Reading mutations in a minibinder for a PIN-like protein

The target, a bacterial DUF5615 family PIN-like protein: MKLLLDQNLSFRFLDQLSARFPGSTQTRTAGLDRASDLQVWEYAKQNDLTVVTKDMDFYEIALARGIPPKIVWLRCGNVSNRYLLALLLKEADTIAAFIEEPESICLELP

The starting binder, an 85-residue miniprotein: QEEIEEEAKKLFKKLMKKFIKVMRKMKKNGLSRKERKRVRRRLFFKLHRKLRKHLRKNMSPREARRIVDKYSRVFVRVYKRIMRR

Predicted structure:
Amino acid sequence: MKLLLDQNLSFRFLDQLSARFPGSTQTRTAGLDRASDLQVWEYAKQNDLTVVTKDMDFYEIALARGIPPKIVWLRCGNVSNRYLLALLLKEADTIAAFIEEPESICLELP
Amino acid sequence: QEEIEEEAKKLFKKLMKKFIKVMRKMKKNGLSRKERKRVRRRLFFKLHRKLRKHLRKNMSPREARRIVDKYSRVFVRVYKRIMRR
């Protein structure tokens, strides 16, 4: 199961996520740093990626256009990168189970 | 479970009644695309938060997600319909 980290999430998380989510990427790493939200969404669809974002815009796109891709929506406000990484690692099993659910669109964390 | 979903439906209808008034006023006043997006996000966030809070008290996270997604999709459809020119 592969994640696409939104621009607001550090690409430095990728190494620490690789054991649980091998093949994950981030918008900057994937060359999408100037792409629109729709272009990022289309990229995620084409590459079988689950979008991880702090912004509800991706959830709104998924509601209008369907799945895949699924959305992990981080609703934690202004927190440190350390907190965000810890949250993702803590919830890795929850995220993996969510990705496998046949009809679910959005997982809100925490 | 049937009563919990009926309560969620009533909550959704109550919220959407208020939100539709806001959407129509926003269209009438000719707000910019940025301003419309900001208002849409605020309304959607409020809907999502209130529905999730209600449903999570009474059912599994997975079941709550399914129902929240259902009503969130209706919100998106209603918004699009009202904002069409």
């Amino acid at each position: 199961m592969k994640l696409l980290l939104d621009q607001n999430l550090s690409f430095r998380f990728l190494d620490q996520l690789s054991a649980r989510f091998p093949g994950s990427t981030q918008t900057r790493t994937a060359g999408l740093d100037r792409a629109s939200d729709l272009q990022v969404w289309e990229y995620a669809k084409q590459n079988d990626l689950t979008v991880v974002t702090k912004d509800m815009d991706f959830y709104e796109i998924a509601l209008a256009r369907g799945i895949p891709p699924k959305i992990v929506w981080l609703r934690c406000g202004n927190v440190s990168n350390r907190y965000l990484l810890a949250l993702l690692l803590k919830e890795a099993d929850t995220i993996a189970a969510f990705i496998e659910e046949p009809e679910s669109i959005c997982l809100e964390l925490p | 479970q049937e009563e919990i979903e009926e309560e969620a439906k009533k909550l959704f209808k109550k919220l959407m009644k208020k939100f539709i008034k806001v959407m129509r006023k926003m269209k009438k006043n000719g707000l910019s695309r940025k301003e419309r997006k900001r208002v849409r996000r605020r309304l959607f966030f409020k809907l999502h938060r209130k529905l999730r809070k209600h449903l999570r008290k009474n059912m599994s996270p997975r079941e709550a997600r399914r129902i929240v997604d259902k009503y969130s999709r209706v919100f998106v459809r209603v918004y699009k319909r009202i904002m069409r020119r």

The site on the target includes helical residues M56, D57, Y59, E60, L63, A64 and F98, strand residues W73, C106, L107 and E108, and loop residues D55, R75, E101, P102, S104 and I105. The binder meets it with helix 2, which carries the contact positions from 37 to 52, and helix 3, which carries those from 62 onward.

All structures and binding effects here come from prediction, not from measurement. Each mutant is made from, and compared with, the parent sequence, meaning the best binder so far. Mutations are always in the binder.

Problem. What does H48D/R52W/R65M do to the starting binder?

Solution. It is predicted to destabilize the complex greatly. In the parent, H48 lies against target Y59 and W73 and hydrogen-bonds to target E108, while R52 and R65 form salt bridges with target E108 and E101. The mutant cannot be placed reliably. Removing positive charges and adding an acid near these glutamates is a plausible cause.

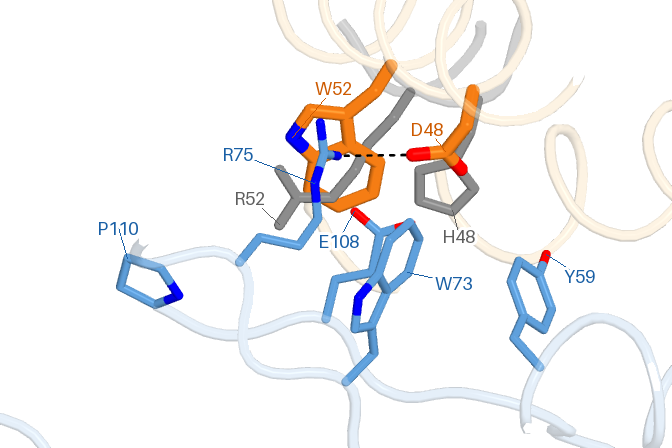
H48D and R52W near target Y59, W73 and E108, with old side chains in gray, new ones in orange and target residues in blue. Only one of the repeated predictions is pictured each time, with dashes for its possible hydrogen bonds; some don't hold up in repeat predictions, and the text doesn't count them.

Problem. How does R49F/R65H fare?

Solution. It ranks far worse. R49 only grazes target R75, whereas R65 pairs with target E101 and rests against target L107. A shorter, mostly neutral histidine probably cannot do both jobs, but the mutant's binding mode is uncertain and R49F may share the blame.

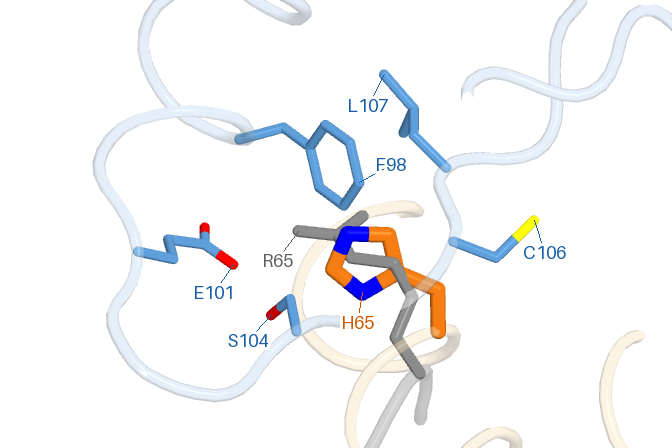
R65H near target F98, E101 and L107.

Problem. What follows from K37L/D69V/S72H?

Solution. Binding is predicted to weaken sharply, and no dependable arrangement emerges. Leucine cannot form K37's salt bridge with target D57, nor can valine supply D69's hydrogen bonds to target Y59 and the I105 backbone. Histidine also changes the contact with target L63. These effects cannot be separated.

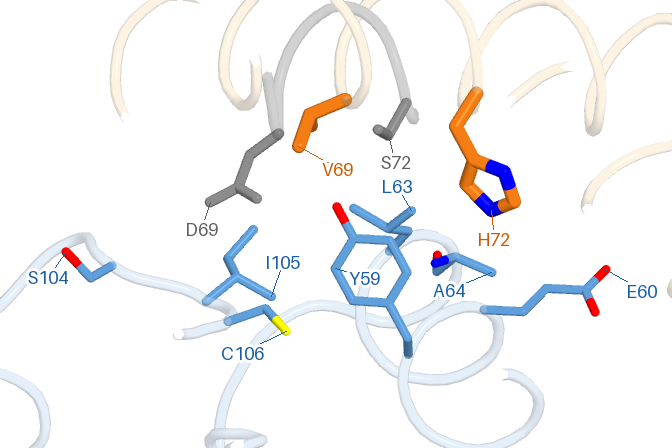
D69V and S72H near target Y59, L63 and I105.

Problem. What is the effect of R52N/V68F/D69Y?

Solution. This mutant ranks far worse, again without a trustworthy pose. It removes the charge that pairs with target E108 and puts large rings at positions 68 and 69, both beside target Y59. Crowding where D69 made short-range hydrogen bonds is one possible explanation.

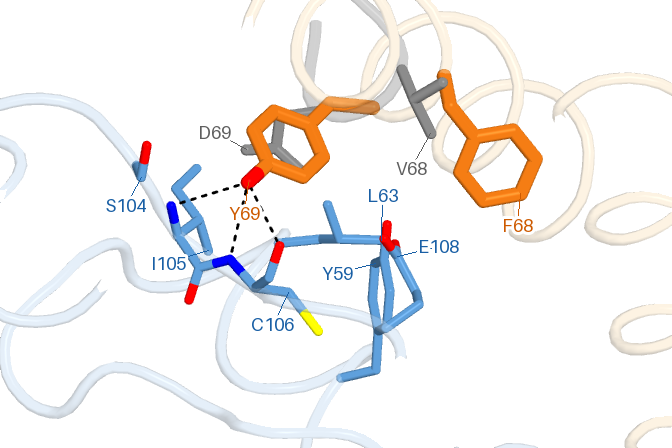
D69Y and V68F near target Y59, L63 and I105.

Problem. How does F45D/R62G/R65W compare with the parent sequence?

Solution. It is predicted to weaken binding. D45 gains a salt bridge with target R75 but gives up phenylalanine's contact with target W73. G62 scarcely reaches target E101. W65 spreads over target A97, F98, E101, S104 and L107, yet cannot keep the E101 salt bridge. Binder R41 also loses its pairing with target D57. The added contacts apparently do not repay these losses.

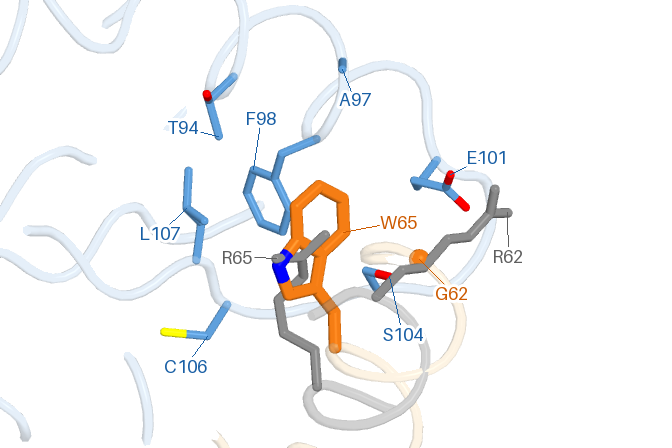
R65W and R62G near target F98, E101 and L107.

Problem. What happens with R62M/R65Y?

Solution. A large destabilization of the complex is predicted. M62 keeps contact with target E101 and adds F98. Y65 lies along target L107 and E108, hydrogen-bonding to the latter's backbone. However, neither offers E101 a positive charge, and binder R52 now sits near the like charge of target R75. Poorer charge matching may outweigh the new packing.

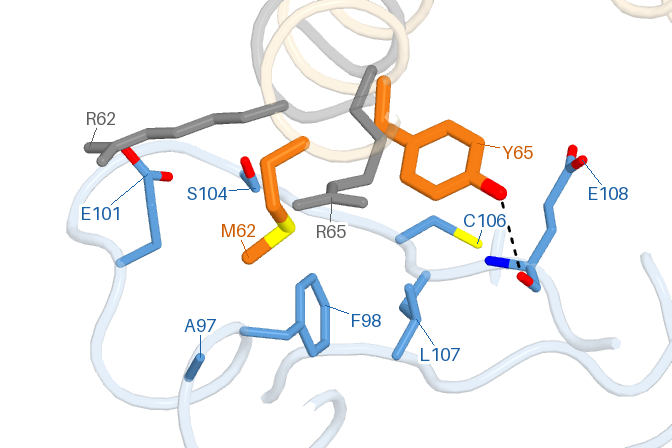
R65Y and R62M near target F98, E101, L107 and E108.

Problem. What does R49N/R52Q/K80E change?

Solution. The ranking is about level, and the parent stays. N49 gains a hydrogen bond to target R75, while Q52 loses the salt bridge to target E108. Position 80 merely brushes target A64 with either charge. Gain and loss may cancel, or both may be small; either way, R52 is not indispensable.

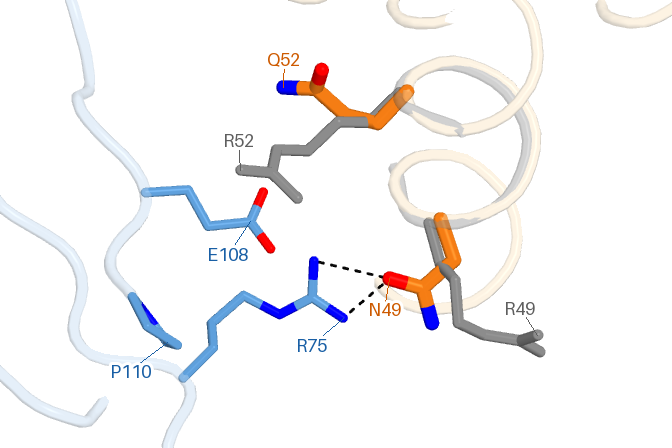
R52Q and R49N near target R75 and E108.

Problem. How does R40Y/H48Y/R49D affect the complex?

Solution. It is predicted to stabilize the complex and becomes the parent sequence. Y40 trades a salt bridge with target E60 for packing against M56 and E60, and binder R41 takes up the pairing with E60. Y48 keeps histidine's contacts with target Y59 and W73 and its hydrogen bond to E108, and now leans on E108 too. D49 replaces a positive charge near target R75 with a salt bridge, though it lies close to the acidic E108. Broader packing and better charge pairing could both contribute; no mutation is tested alone.

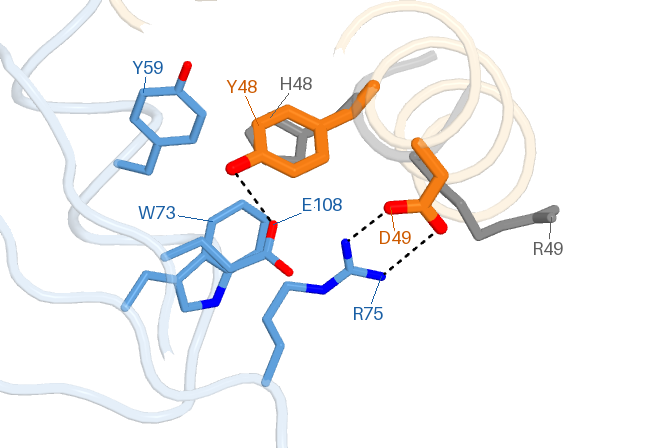
H48Y and R49D near target Y59, W73, R75 and E108.

Problem. What does R62K do on its own?

Solution. Predicted binding is essentially unchanged, so R62 stays. Lysine rests against target E101 as arginine does and carries the same charge, which suggests that arginine's particular head group matters little here.

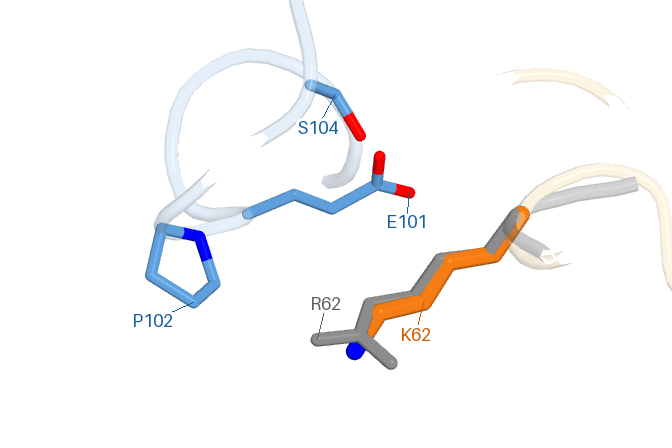
R62K near target E101, P102 and S104.

Problem. Where does R41N/Y48R/V76H rank?

Solution. It ranks worse. N41 still touches target M56 but loses arginine's salt bridges to target D55, D57 and E60. R48 keeps contact with target Y59 and W73 and pairs with E108, at the price of approaching the positive R75. H76 contacts target E60 instead of the hydrophobic L63. Leaving the acidic patch unpaired is a likely cost, though any of these mutations could contribute.

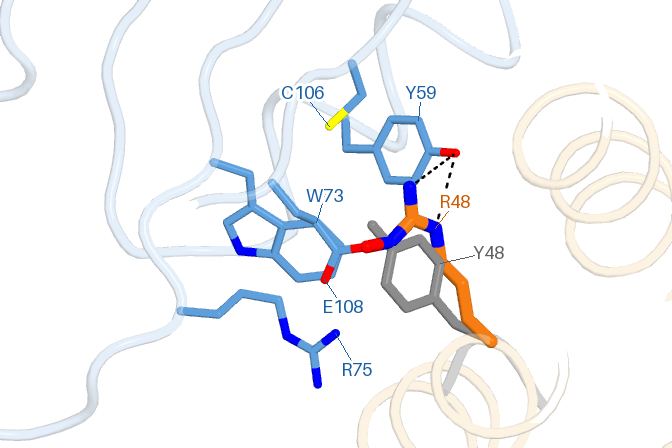
Y48R near target Y59, W73, R75 and E108.

Problem. What is the result of Y40I/R41D/R52H?

Solution. The mutant is predicted to weaken binding greatly. I40 and H52 make no lasting contact with the target. D41 still touches target M56, but brings negative charge to the acidic patch that arginine bridged. Binder Y48 and D69 also lose hydrogen bonds to target E108 and I105. Charge reversal at 41 is a plausible source of the wider disturbance.

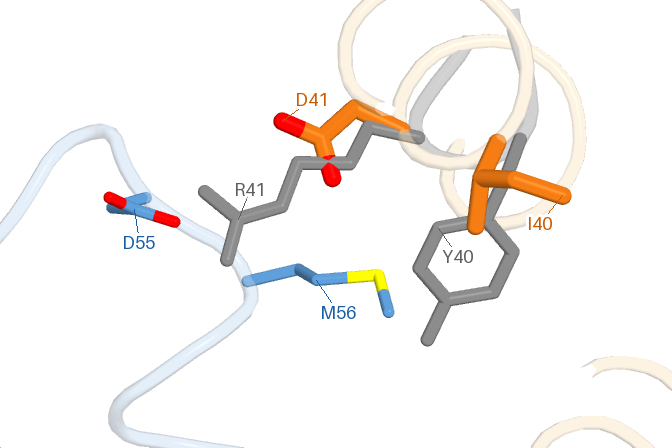
R41D and Y40I near target D55 and M56, with the old binder laid onto the new pose.

Problem. How does S72D/R73Q fare?

Solution. It ranks far worse, and its placement on the target is unresolved. Binder S72 and R73 both lie against target L63. A carboxylate beside a leucine is probably costly, because it sheds water without finding a partner, although R73Q may matter too.

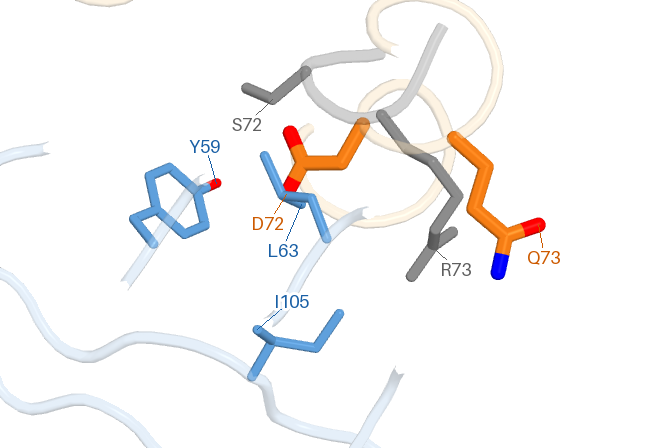
S72D and R73Q near target Y59, L63 and I105, with the mutant laid onto the parent's pose.

Problem. What does the single mutation F44I do?

Solution. It is predicted to destabilize the complex severely. F44 sits against target M56 and Y59, whereas I44 only skims M56 and L63. Binder Y40 and R41 also lose hold of M56, and R41 loses its salt bridge to target D55. Hydrophobicity alone seems insufficient: the ring's reach and flat shape appear to seat this part of helix 2.

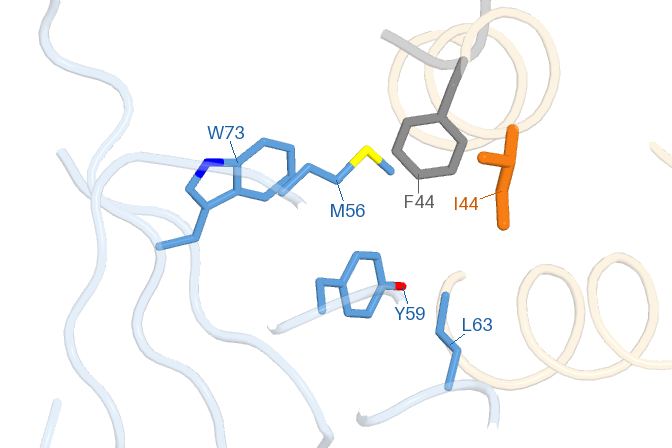
F44I near target M56, Y59 and L63.

Problem. What comes of R52K/R62I/R65L?

Solution. Weaker binding is predicted. K52 preserves the salt bridge with target E108, though near the positive R75, and I62 still contacts target E101. L65 gives up target F98, L107 and the E101 salt bridge, and just grazes C106. Binder R66 pairs with E101 instead, apparently without making up the difference. The contacts point to position 65, but do not prove it responsible.

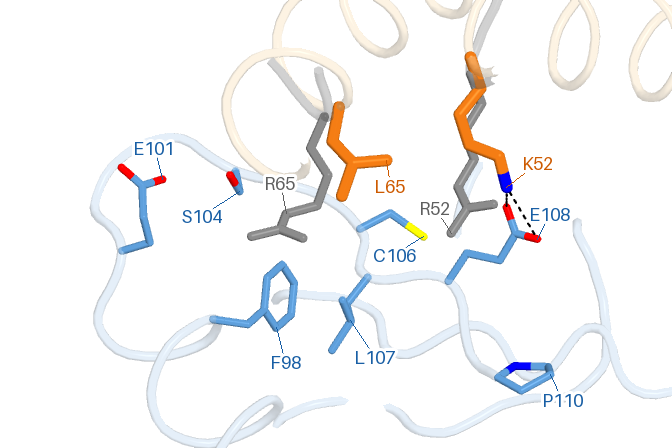
R65L and R52K near target F98, E101, L107 and E108.

Problem. What does the single mutation F45L do?

Solution. It is predicted to strengthen binding and is carried forward. Leucine keeps phenylalanine's contacts with target M56 and W73 but no longer presses against target R75. A smaller hydrophobic side chain may fit more comfortably, though the contacts alone do not explain the gain.

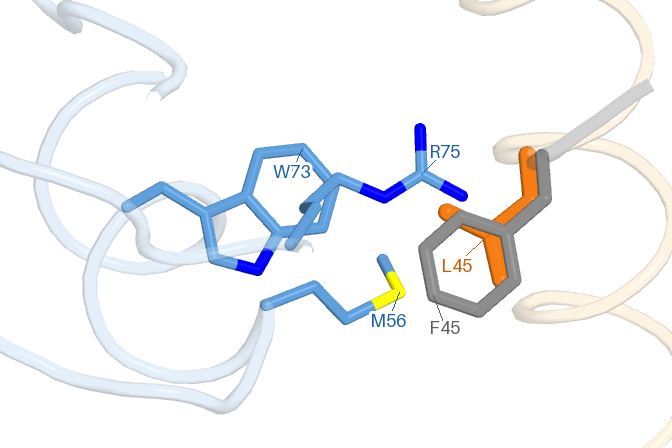
F45L near target M56, W73 and R75.

Problem. How does D69S/S72M compare with the parent sequence?

Solution. It ranks better, and both mutations are kept. S69 retains the hydrogen bond to target Y59 while letting go of target I105, so that contact is not essential. M72, like serine, touches target L63, but offers a flexible nonpolar surface suited to leucine. Better packing, removal of an interface charge, or both may account for the improvement.

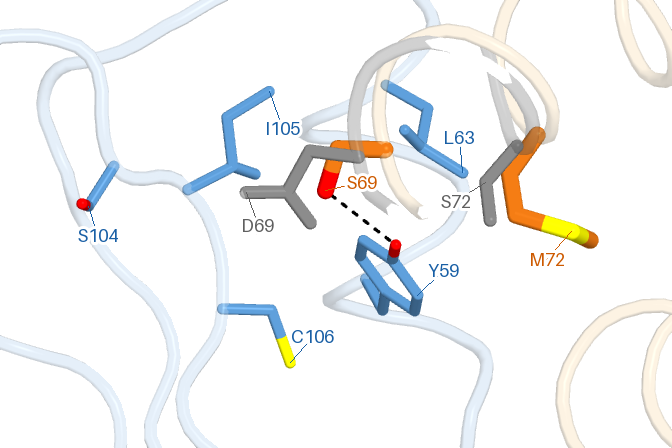
D69S and S72M near target Y59, L63 and I105.

The best design overall carries R40Y/F45L/H48Y/R49D/D69S/S72M. It ranks far better than the start, and its interface is predicted with confidence.

Its sequence: QEEIEEEAKKLFKKLMKKFIKVMRKMKKNGLSRKERKRVYRRLFLKLYDKLRKHLRKNMSPREARRIVSKYMRVFVRVYKRIMRR

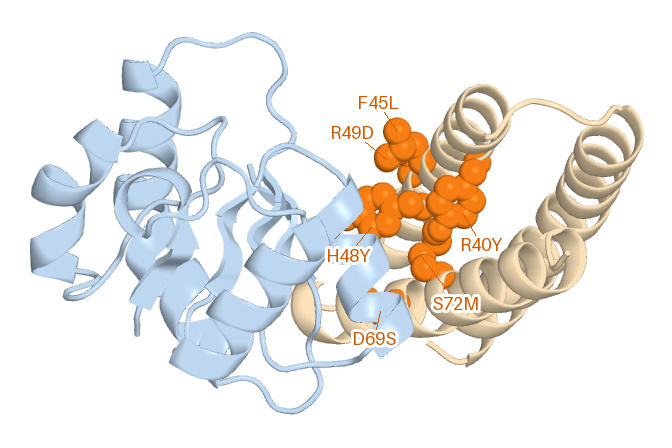
The final complex, with the target in pale blue, the binder in pale orange and side chains that differ from the start as orange spheres.

For this target, the predictions favor a hydrophobic center over target M56, Y59, L63 and W73. On the binder, that means phenylalanine at 44 and leucine at 45, the choices supported by single mutations, together with methionine at 72 and valine at 76 against L63. Tyrosines at 40 and 48 combine packing with hydrogen bonds to target E60 and E108, and a small polar residue at 69 suits the hydroxyl of target Y59.

Around that center, the predictions favor complementary charges: binder R41 by the acidic patch around target D57, D49 opposite target R75, and R65 reaching past target F98 and L107 to E101. Binder R52 pairs with target E108 but seems more negotiable, and position 62 accepts lysine or arginine. They disfavor trading the ring at 44 for isoleucine and, on the less certain evidence of combined mutations, acids at 41, 45, 48 or 72, valine or tyrosine at 69, and the loss of arginine at 41 or 65.